Mutating a nanobody against a flavodoxin

The target was a flavodoxin from Chloroflexota: MAKIGLFYGSTTGNTEQDAQLIQKEFDKHQPGLVDLFNVAGDPLTKMNDYSLLIWGCSSWGAGEMQDDWDSAWKTLKTLSFAGKKVALFGLGDSVGFSDTFQDALALLAEAARKQGAELVGMWPTDDYSFDASAAVEGDMFVGLALDDDNEAGKTPQRVAAWVQQLIAEFGL

The starting nanobody, numbered sequentially along its chain, was: QVQLQESGGGLVQAGGSLRLSCAVSGITFSRLYMYWYRQAPGKQRELVAIISPKGRGYYADSAKGRFTISRDNTKNTVYLQMDNLKPEDTAVYYCNAKEKGLSYWGQGTQVTVSS

Co-folded model of the target and the binder:
């Protein structure tokens, strides 16, 4: 059993691909660090097995959450994350949804904090162009912002740098 | 070449204060996100604080209320003011800089808090 549980919701497959890329980047540091779970098929209660968690979600519509996360939301709210660290990553379209870029991350961050998690993996906004985001606190995203619709070529570098940051912030 | 140099560490009694500095050269300081991390002996590295280019501070729970991050763009320096120090604050403190996803690390400065 790996040290990190990564839970993702993926409608078009891009979030799943980026989850796999994140796992691969952790494997460069130490093989077998990350177990992957699809929220659509795996019970969220598996989060209880991990003290280190990563959640991945795409934003759809005017800042709407991905459907599988939305369906699992009631279960998520019953879990405790006291003593756990949670890192977030999101997929968003900075051109098509520029006013609500990555807004689903804000909902996940609120749930994690309300239920006792320490949020880690905050990410700078300086390499992005968008009009507004609920996922920005001051000058930082609450998690990693990925844009595979408009900036797919930046995703490998963003993931690699973020994983390096998480190795420090998870204490690995 | 980008260089980050921490200073201001040392030995201090519990309840005391220290101010750490991290001087940056070889890159435009005013655009950097600056971070402080620490690593105690036998423990894992952890985030302490972040300051954005605009001067907004973000703090880990262990640092809130006792530590203050600040920056002086005229001196290309980030500071960590540490008050009411406890023995569990004993660690090597590292500064880190980020610009557009790129990351640069300092060598660290030792802080030792005696009881």
């Amino acid at each position: 059993m790996a040290k990190i549980g990564l839970f993702y919701g993926s409608t078009t497959g891009n979030t799943e691909q980026d989850a796999q890329l994140i796992q691969k980047e952790f494997d460069k540091h130490q093989p077998g660090l990350v177990d992957l779970f699809n929220v659509a098929g795996d019970p969220l209660t598996k989060m209880n097995d991990y003290s280190l968690l990563i959640w991945g979600c795409s934003s759809w519509g005017a800042g709407e959450m991905q459907d599988d996360w939305d369906s699992a939301w009631k279960t998520l709210k019953t879990l405790s994350f006291a003593g756990k660290k949670v890192a977030l990553f999101g997929l968003g379209d900075s051109v098509g949804f520029s006013d609500t870029f990555q807004d689903a991350l804000a909902l996940l961050a609120e749930a994690a904090r309300k239920q006792g998690a320490e949020l880690v993996g905050m990410w700078p906004t300086d390499d992005y162009s968008f009009d507004a985001s609920a996922a920005v606190e001051g000058d930082m995203f609450v998690g990693l912002a990925l844009d595979d619709d408009n900036e797919a070529g930046k995703t490998p570098q963003r993931v690699a740098a973020w994983v390096q940051q998480l190795i420090a912030e998870f204490g690995l | 070449q980008v260089q980050l140099q921490e200073s201001g560490g040392g030995l201090v009694q519990a309840g005391g204060s220290l101010r750490l500095s991290c001087a940056v050269s070889g890159i435009t300081f005013s655009r950097l996100y600056m971070y402080w991390y620490r690593q105690a002996p036998g423990k894992q590295r952890e985030l302490v604080a972040i300051i954005s280019p605009k001067g907004r501070g973000y703090y880990a729970d262990s640092a809130k209320g006792r530590f203050t991050i600040s920056r002086d763009n005229t001196k290309n320096t980030v500071y960590l003011q540490m008050d009411n120090l406890k023995p569990e604050d004993t660690a090597v403190y590292y500064c880190n800089a980020k610009e557009k996803g790129l990351s640069y690390w300092g060598q660290g400065t030792q802080v030792t808090v005696s009881s």

Every structure and binding effect described here was computed, and none was measured.

The first mutant changed isoleucine 50 to tryptophan in the nanobody's CDR2, where the isoleucine lay against target Met140. It was predicted to bind more weakly than the starting design, which stayed the incumbent, or best design so far. No reliable pose emerged. The much larger ring may not have fitted among the existing neighbors.

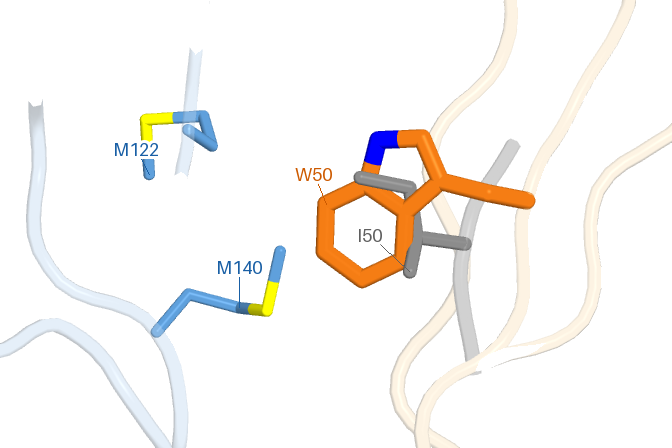
Isoleucine 50 to tryptophan near target Met122 and Met140, with the old side chain gray, the new one orange and target residues blue. Throughout, dashed lines are the polar contacts of just the one model drawn; a bond that most other predictions lack is treated as absent in the text.

In CDR1, binder Tyr35 only grazed target Met122, Pro124, Met140 and Gln165. Changing tyrosine 35 to tryptophan decreased predicted affinity. The pose was uncertain, but a lightly touching residue does not necessarily have room to grow.

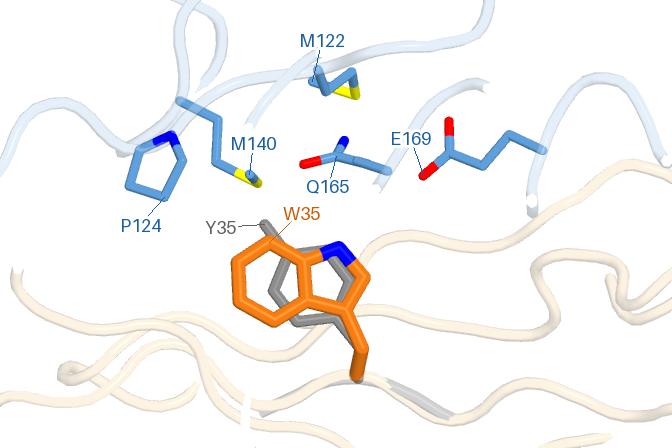
Tyrosine 35 to tryptophan, overlaid on the earlier pose near target Met122, Pro124, Met140 and Gln165.

Next came tyrosine 33 to valine, lysine 54 to histidine and tyrosine 58 to phenylalanine together. Tyr33 packed against target Pro124, Asp126, Asp139 and Met140 and hydrogen bonded to Thr125 and the backbones of Thr125 and Asp139. Lys54 touched target Asp139. Tyr58 lay against target Met122, Glu137, Gly138 and Met140 and hydrogen bonded to the backbones of Glu137 and Asp139. The combination was inferior by the score and had no dependable pose. Losing the tyrosine hydroxyls may have mattered, though the mutations could not be judged separately.

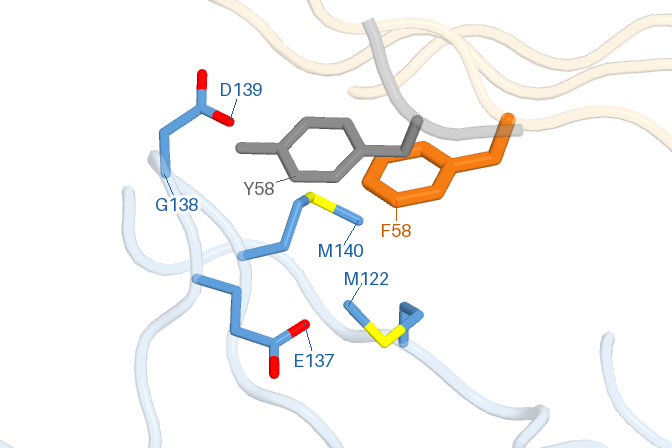
Tyrosine 58 to phenylalanine beside target Met122, Glu137, Asp139 and Met140.

Serine 52 to asparagine altered a CDR2 residue that touched and hydrogen bonded to target Asp139. This was predicted to be deleterious, and the model could not place the mutant with confidence. Asparagine can also donate a hydrogen bond, but its greater length probably suited the spacing less well.

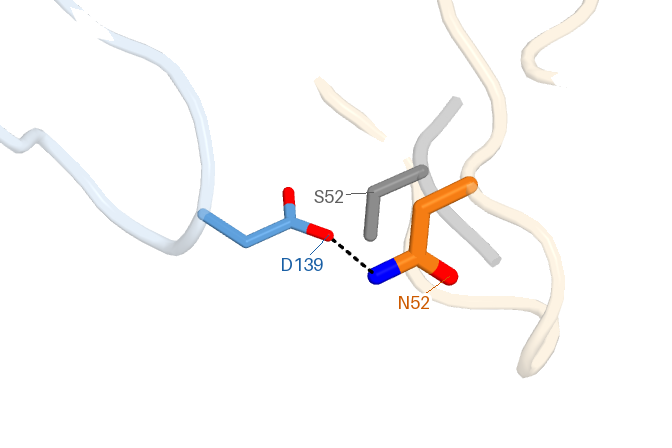
Serine 52 to asparagine beside target Asp139.

Tyrosine 58 to arginine replaced the ring that lay on target Met122 and Met140 and bonded to the nearby backbone. Predicted affinity fell, and the geometry was unresolved. Despite the acidic residues close by, a flexible, charged side chain may have been a poor partner for the methionines.

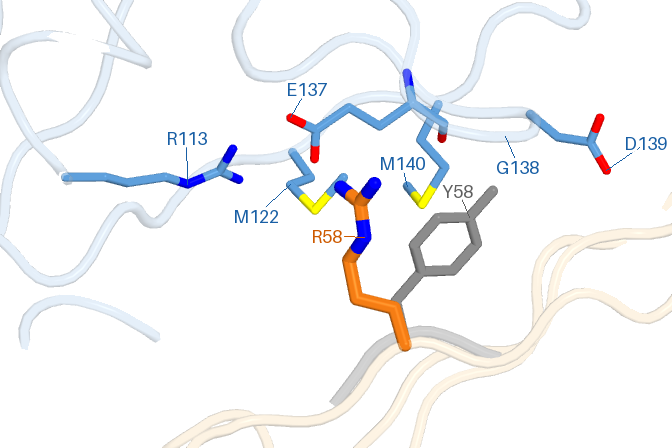
Tyrosine 58 to arginine, overlaid on the earlier pose near target Arg113, Met122, Glu137, Asp139 and Met140.

Another mutant combined tyrosine 33 to phenylalanine, tyrosine 35 to tryptophan and lysine 54 to aspartate. The old residues respectively bonded to target Thr125 and Asp139, brushed Met140 and its neighbors, and touched Asp139. The mutant was predicted to bind more weakly, with no trustworthy pose. It lost a hydroxyl, repeated an unfavorable enlargement and put negative charge near an aspartate, any of which could have contributed.

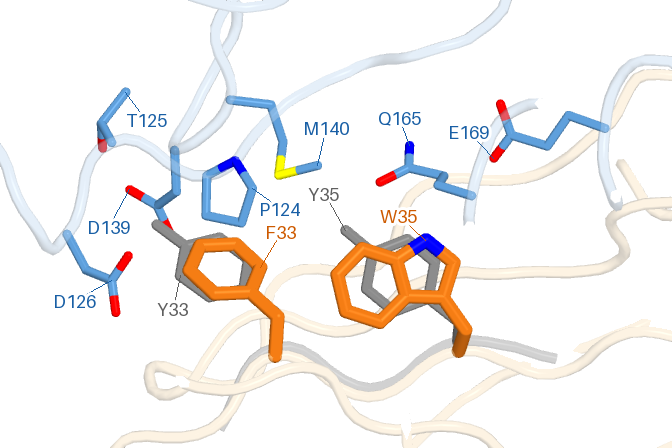
Tyrosine 33 to phenylalanine and tyrosine 35 to tryptophan near target Pro124, Thr125, Asp139, Met140 and Gln165.

Isoleucine 50 to glutamine and tyrosine 58 to proline, both at contacts with target Met140, were joined by glutamate 99 to aspartate, at a CDR3 residue that scarcely reached target Asp126. The result was inferior by the score. Its contacts were uncertain, but glutamine is polar and proline can distort a strand, so the packing around Met140 may have suffered.

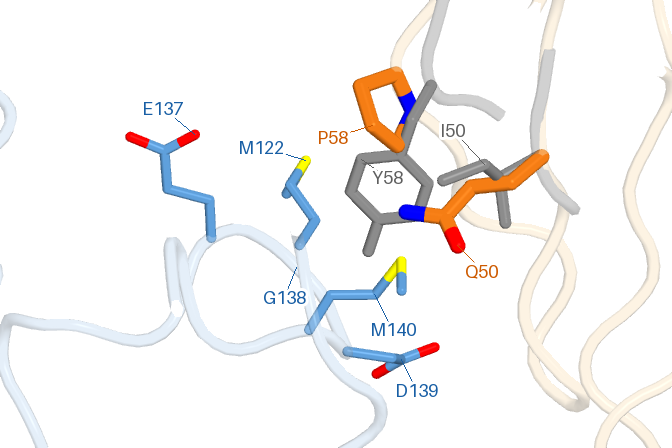
Tyrosine 58 to proline and isoleucine 50 to glutamine, overlaid on the earlier pose near target Met122, Glu137, Asp139 and Met140.

Tyrosine 33 to arginine, made alone, exchanged the ring that sat among target Pro124, Asp126, Asp139 and Met140. Predicted affinity decreased, and no convincing pose was found. A positive charge near the aspartates apparently could not substitute for the tyrosine's shape and hydrogen bonds.

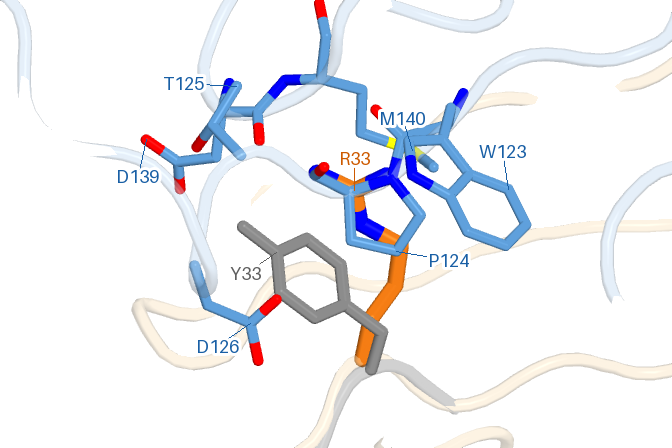
Tyrosine 33 to arginine, overlaid on the earlier pose near target Pro124, Thr125, Asp126, Asp139 and Met140.

Binder Arg56, in CDR2, rested against target Gly138. The mutation of arginine 56 to lysine was predicted to be deleterious and left the pose in doubt. Charge was preserved, so arginine's reach or flat guanidinium group may have mattered, although the original contact explained little.

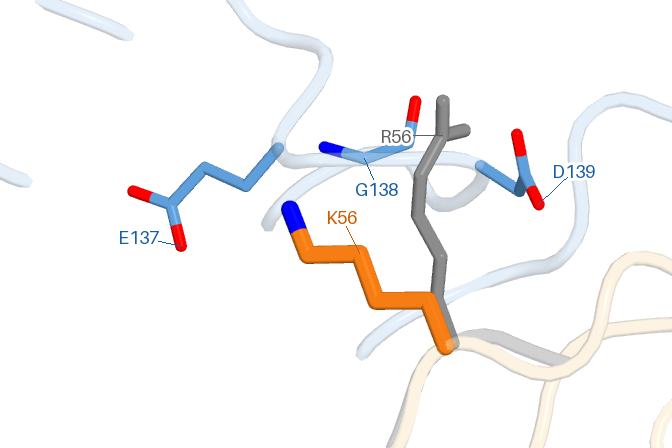
Arginine 56 to lysine, overlaid on the earlier pose near target Glu137, Gly138 and Asp139.

Isoleucine 50 to proline, serine 52 to phenylalanine and arginine 56 to tyrosine together changed the CDR2 contacts with target Met140, Asp139 and Gly138, respectively. Weaker binding was predicted, without a credible pose. Phenylalanine could not supply the serine's hydrogen bond, but the proline or the lost charge might equally have been responsible.

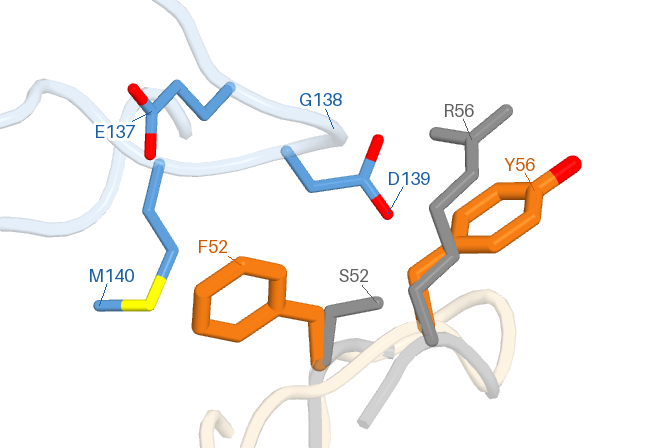
Arginine 56 to tyrosine and serine 52 to phenylalanine, overlaid on the earlier pose near target Glu137, Gly138, Asp139 and Met140.

Tyrosine 33 to arginine was then paired with isoleucine 50 to valine and lysine 98 to arginine. Tyr33 and Ile50 both touched target Met140, while Tyr33 and the CDR3 residue Lys98 both touched target Pro124. This mutant was inferior by the score and could not be reliably placed. The two conservative mutations evidently did not make up for replacing Tyr33.

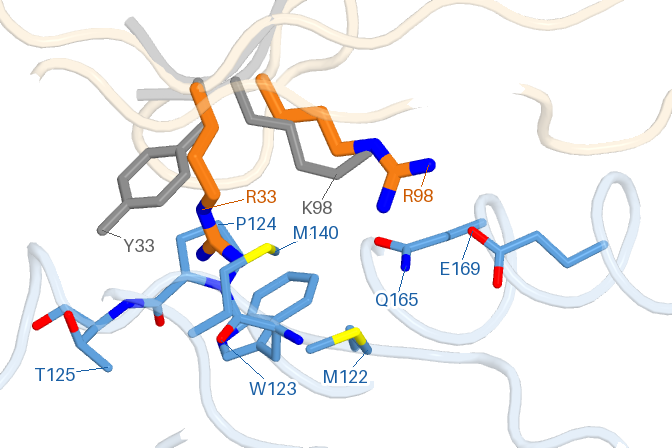
Tyrosine 33 to arginine and lysine 98 to arginine, overlaid on the earlier pose near target Pro124, Thr125, Met140 and Glu169.

Serine 52 to aspartate returned to the binder's hydrogen bond with target Asp139. Predicted affinity dropped, and the pose was again uncertain. Facing carboxylates would be expected to repel, and all the replacements tried here suggested a preference for a small hydrogen bond donor.

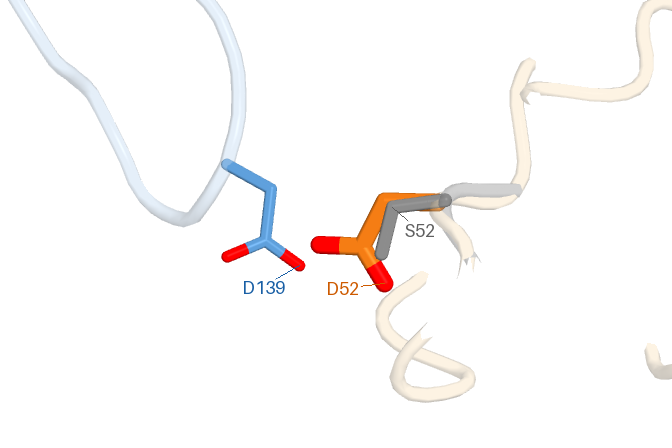
Serine 52 to aspartate, overlaid on the earlier pose beside target Asp139.

Glutamate 99 to arginine reversed the charge of the CDR3 residue that made only marginal contact with target Asp126. The mutant was predicted to bind more tightly and became the incumbent. Arg99 formed a salt bridge with Asp126, so the gain probably came from turning a like-charged neighbor into a complementary one.

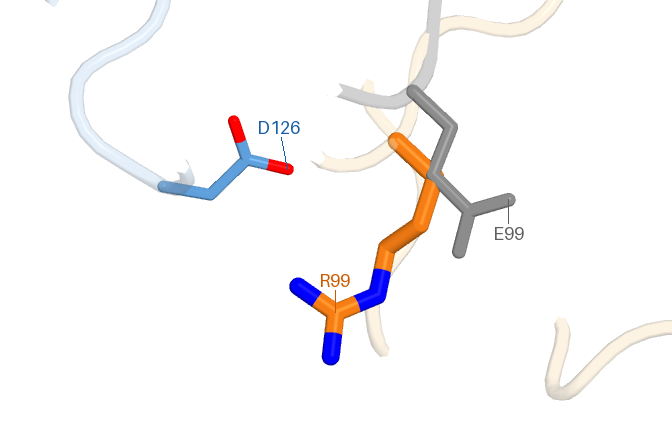
Glutamate 99 to arginine beside target Asp126.

With Arg99 carried forward, the next mutant added tyrosine 33 to arginine, tyrosine 35 to asparagine and tyrosine 58 to asparagine. In the incumbent, Tyr33 bonded to target Thr125 and the Asp139 backbone, and Tyr35 brushed target Pro124, Met140 and Gln165. Tyr58 covered target Met122 and Met140 and bonded to Glu137 and Asp139. Predicted affinity decreased sharply, and no dependable pose remained. Swapping all these rings for polar groups probably stripped away much of the packing around Met140.

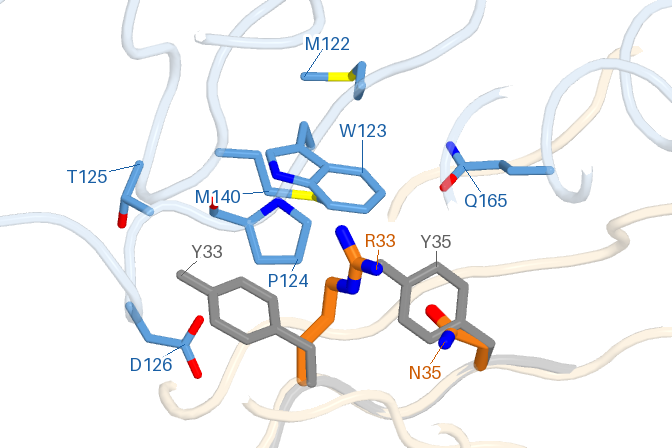
Tyrosine 33 to arginine and tyrosine 35 to asparagine, overlaid on the earlier pose near target Pro124, Thr125, Asp126, Met140 and Gln165.

Also on the Arg99 incumbent, isoleucine 50 to tryptophan was combined with proline 53 to isoleucine and tyrosine 58 to isoleucine. Ile50 touched target Met140, Pro53 hardly reached target Asp139, and Tyr58 held the contacts just described. This mutant was predicted to bind far more tightly and became the incumbent.

The pose shifted. Trp50 spread across target Met122, Pro124, Met140 and Gln165, the Ile53 backbone hydrogen bonded to target Asp139, and Ile58 packed against target Met140 and Glu169. Binder Leu47, Ser52 and Lys54 gained contact with target Gln165, Met140 and Gly138, respectively. Binder Tyr33 lost its bond to Thr125 and its contact with Met140, and binder Tyr37 left target Ala168. Tryptophan 50 had been unfavorable alone, so a smaller residue at 58 may have made room for it, or removing the proline may have let CDR2 adjust. No mutation could be credited separately.

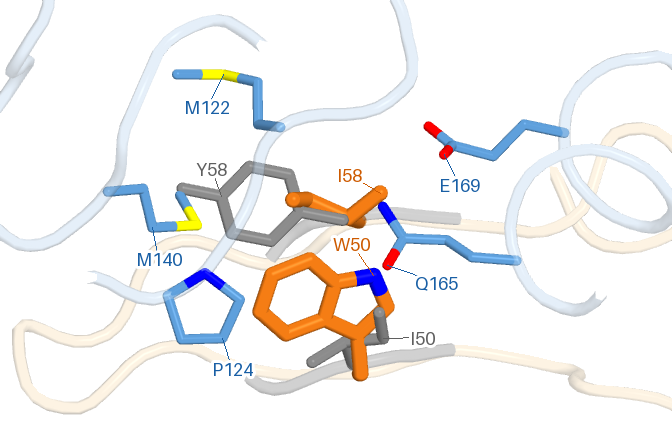
Tyrosine 58 to isoleucine and isoleucine 50 to tryptophan near target Met122, Pro124, Met140, Gln165 and Glu169, with the old binder overlaid on the new pose.

The best design overall carried Trp50, Ile53, Ile58 and Arg99, was far superior to the start by the score, and had a confidently modelled interface: QVQLQESGGGLVQAGGSLRLSCAVSGITFSRLYMYWYRQAPGKQRELVAWISIKGRGIYADSAKGRFTISRDNTKNTVYLQMDNLKPEDTAVYYCNAKRKGLSYWGQGTQVTVSS

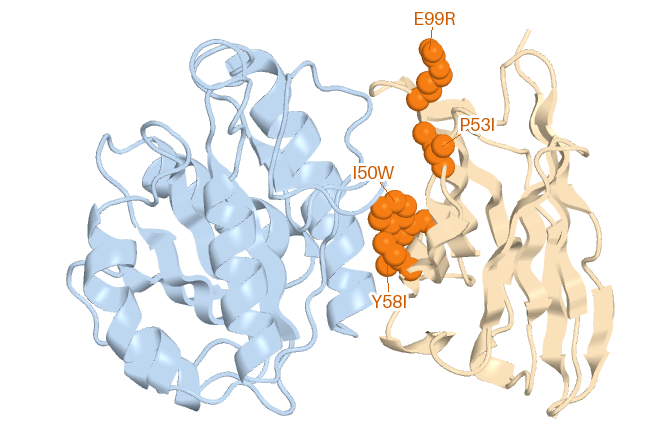
The final complex, with the target pale blue, the binder pale orange and side chains differing from the start shown as orange spheres.

The predictions favored nonpolar cover for the target's loop residues Met122, Pro124 and Met140, supplied by binder Trp50 and Ile58, which came together with Ile53, and by the retained Tyr33. Target Asp139 was served by hydrogen bonds from the small Ser52 and the backbone at binder positions 53 and 54. Arginine suited the acidic edges. Binder Arg56 paired with target Glu137 in the final model, and Arg99 was predicted to be beneficial, although its bridge to Asp126 was not among the final contacts. The framework also took part, with Leu47 against the target's helical Gln165 and Ala168, and Asp61 and Lys64 forming salt bridges to target Lys85 and Glu118.

The predictions argued against replacing Tyr33, enlarging Tyr35, putting a larger or acidic residue at 52, lysine at 56 or arginine at 58. They favored tryptophan at 50 only when its neighbors changed with it.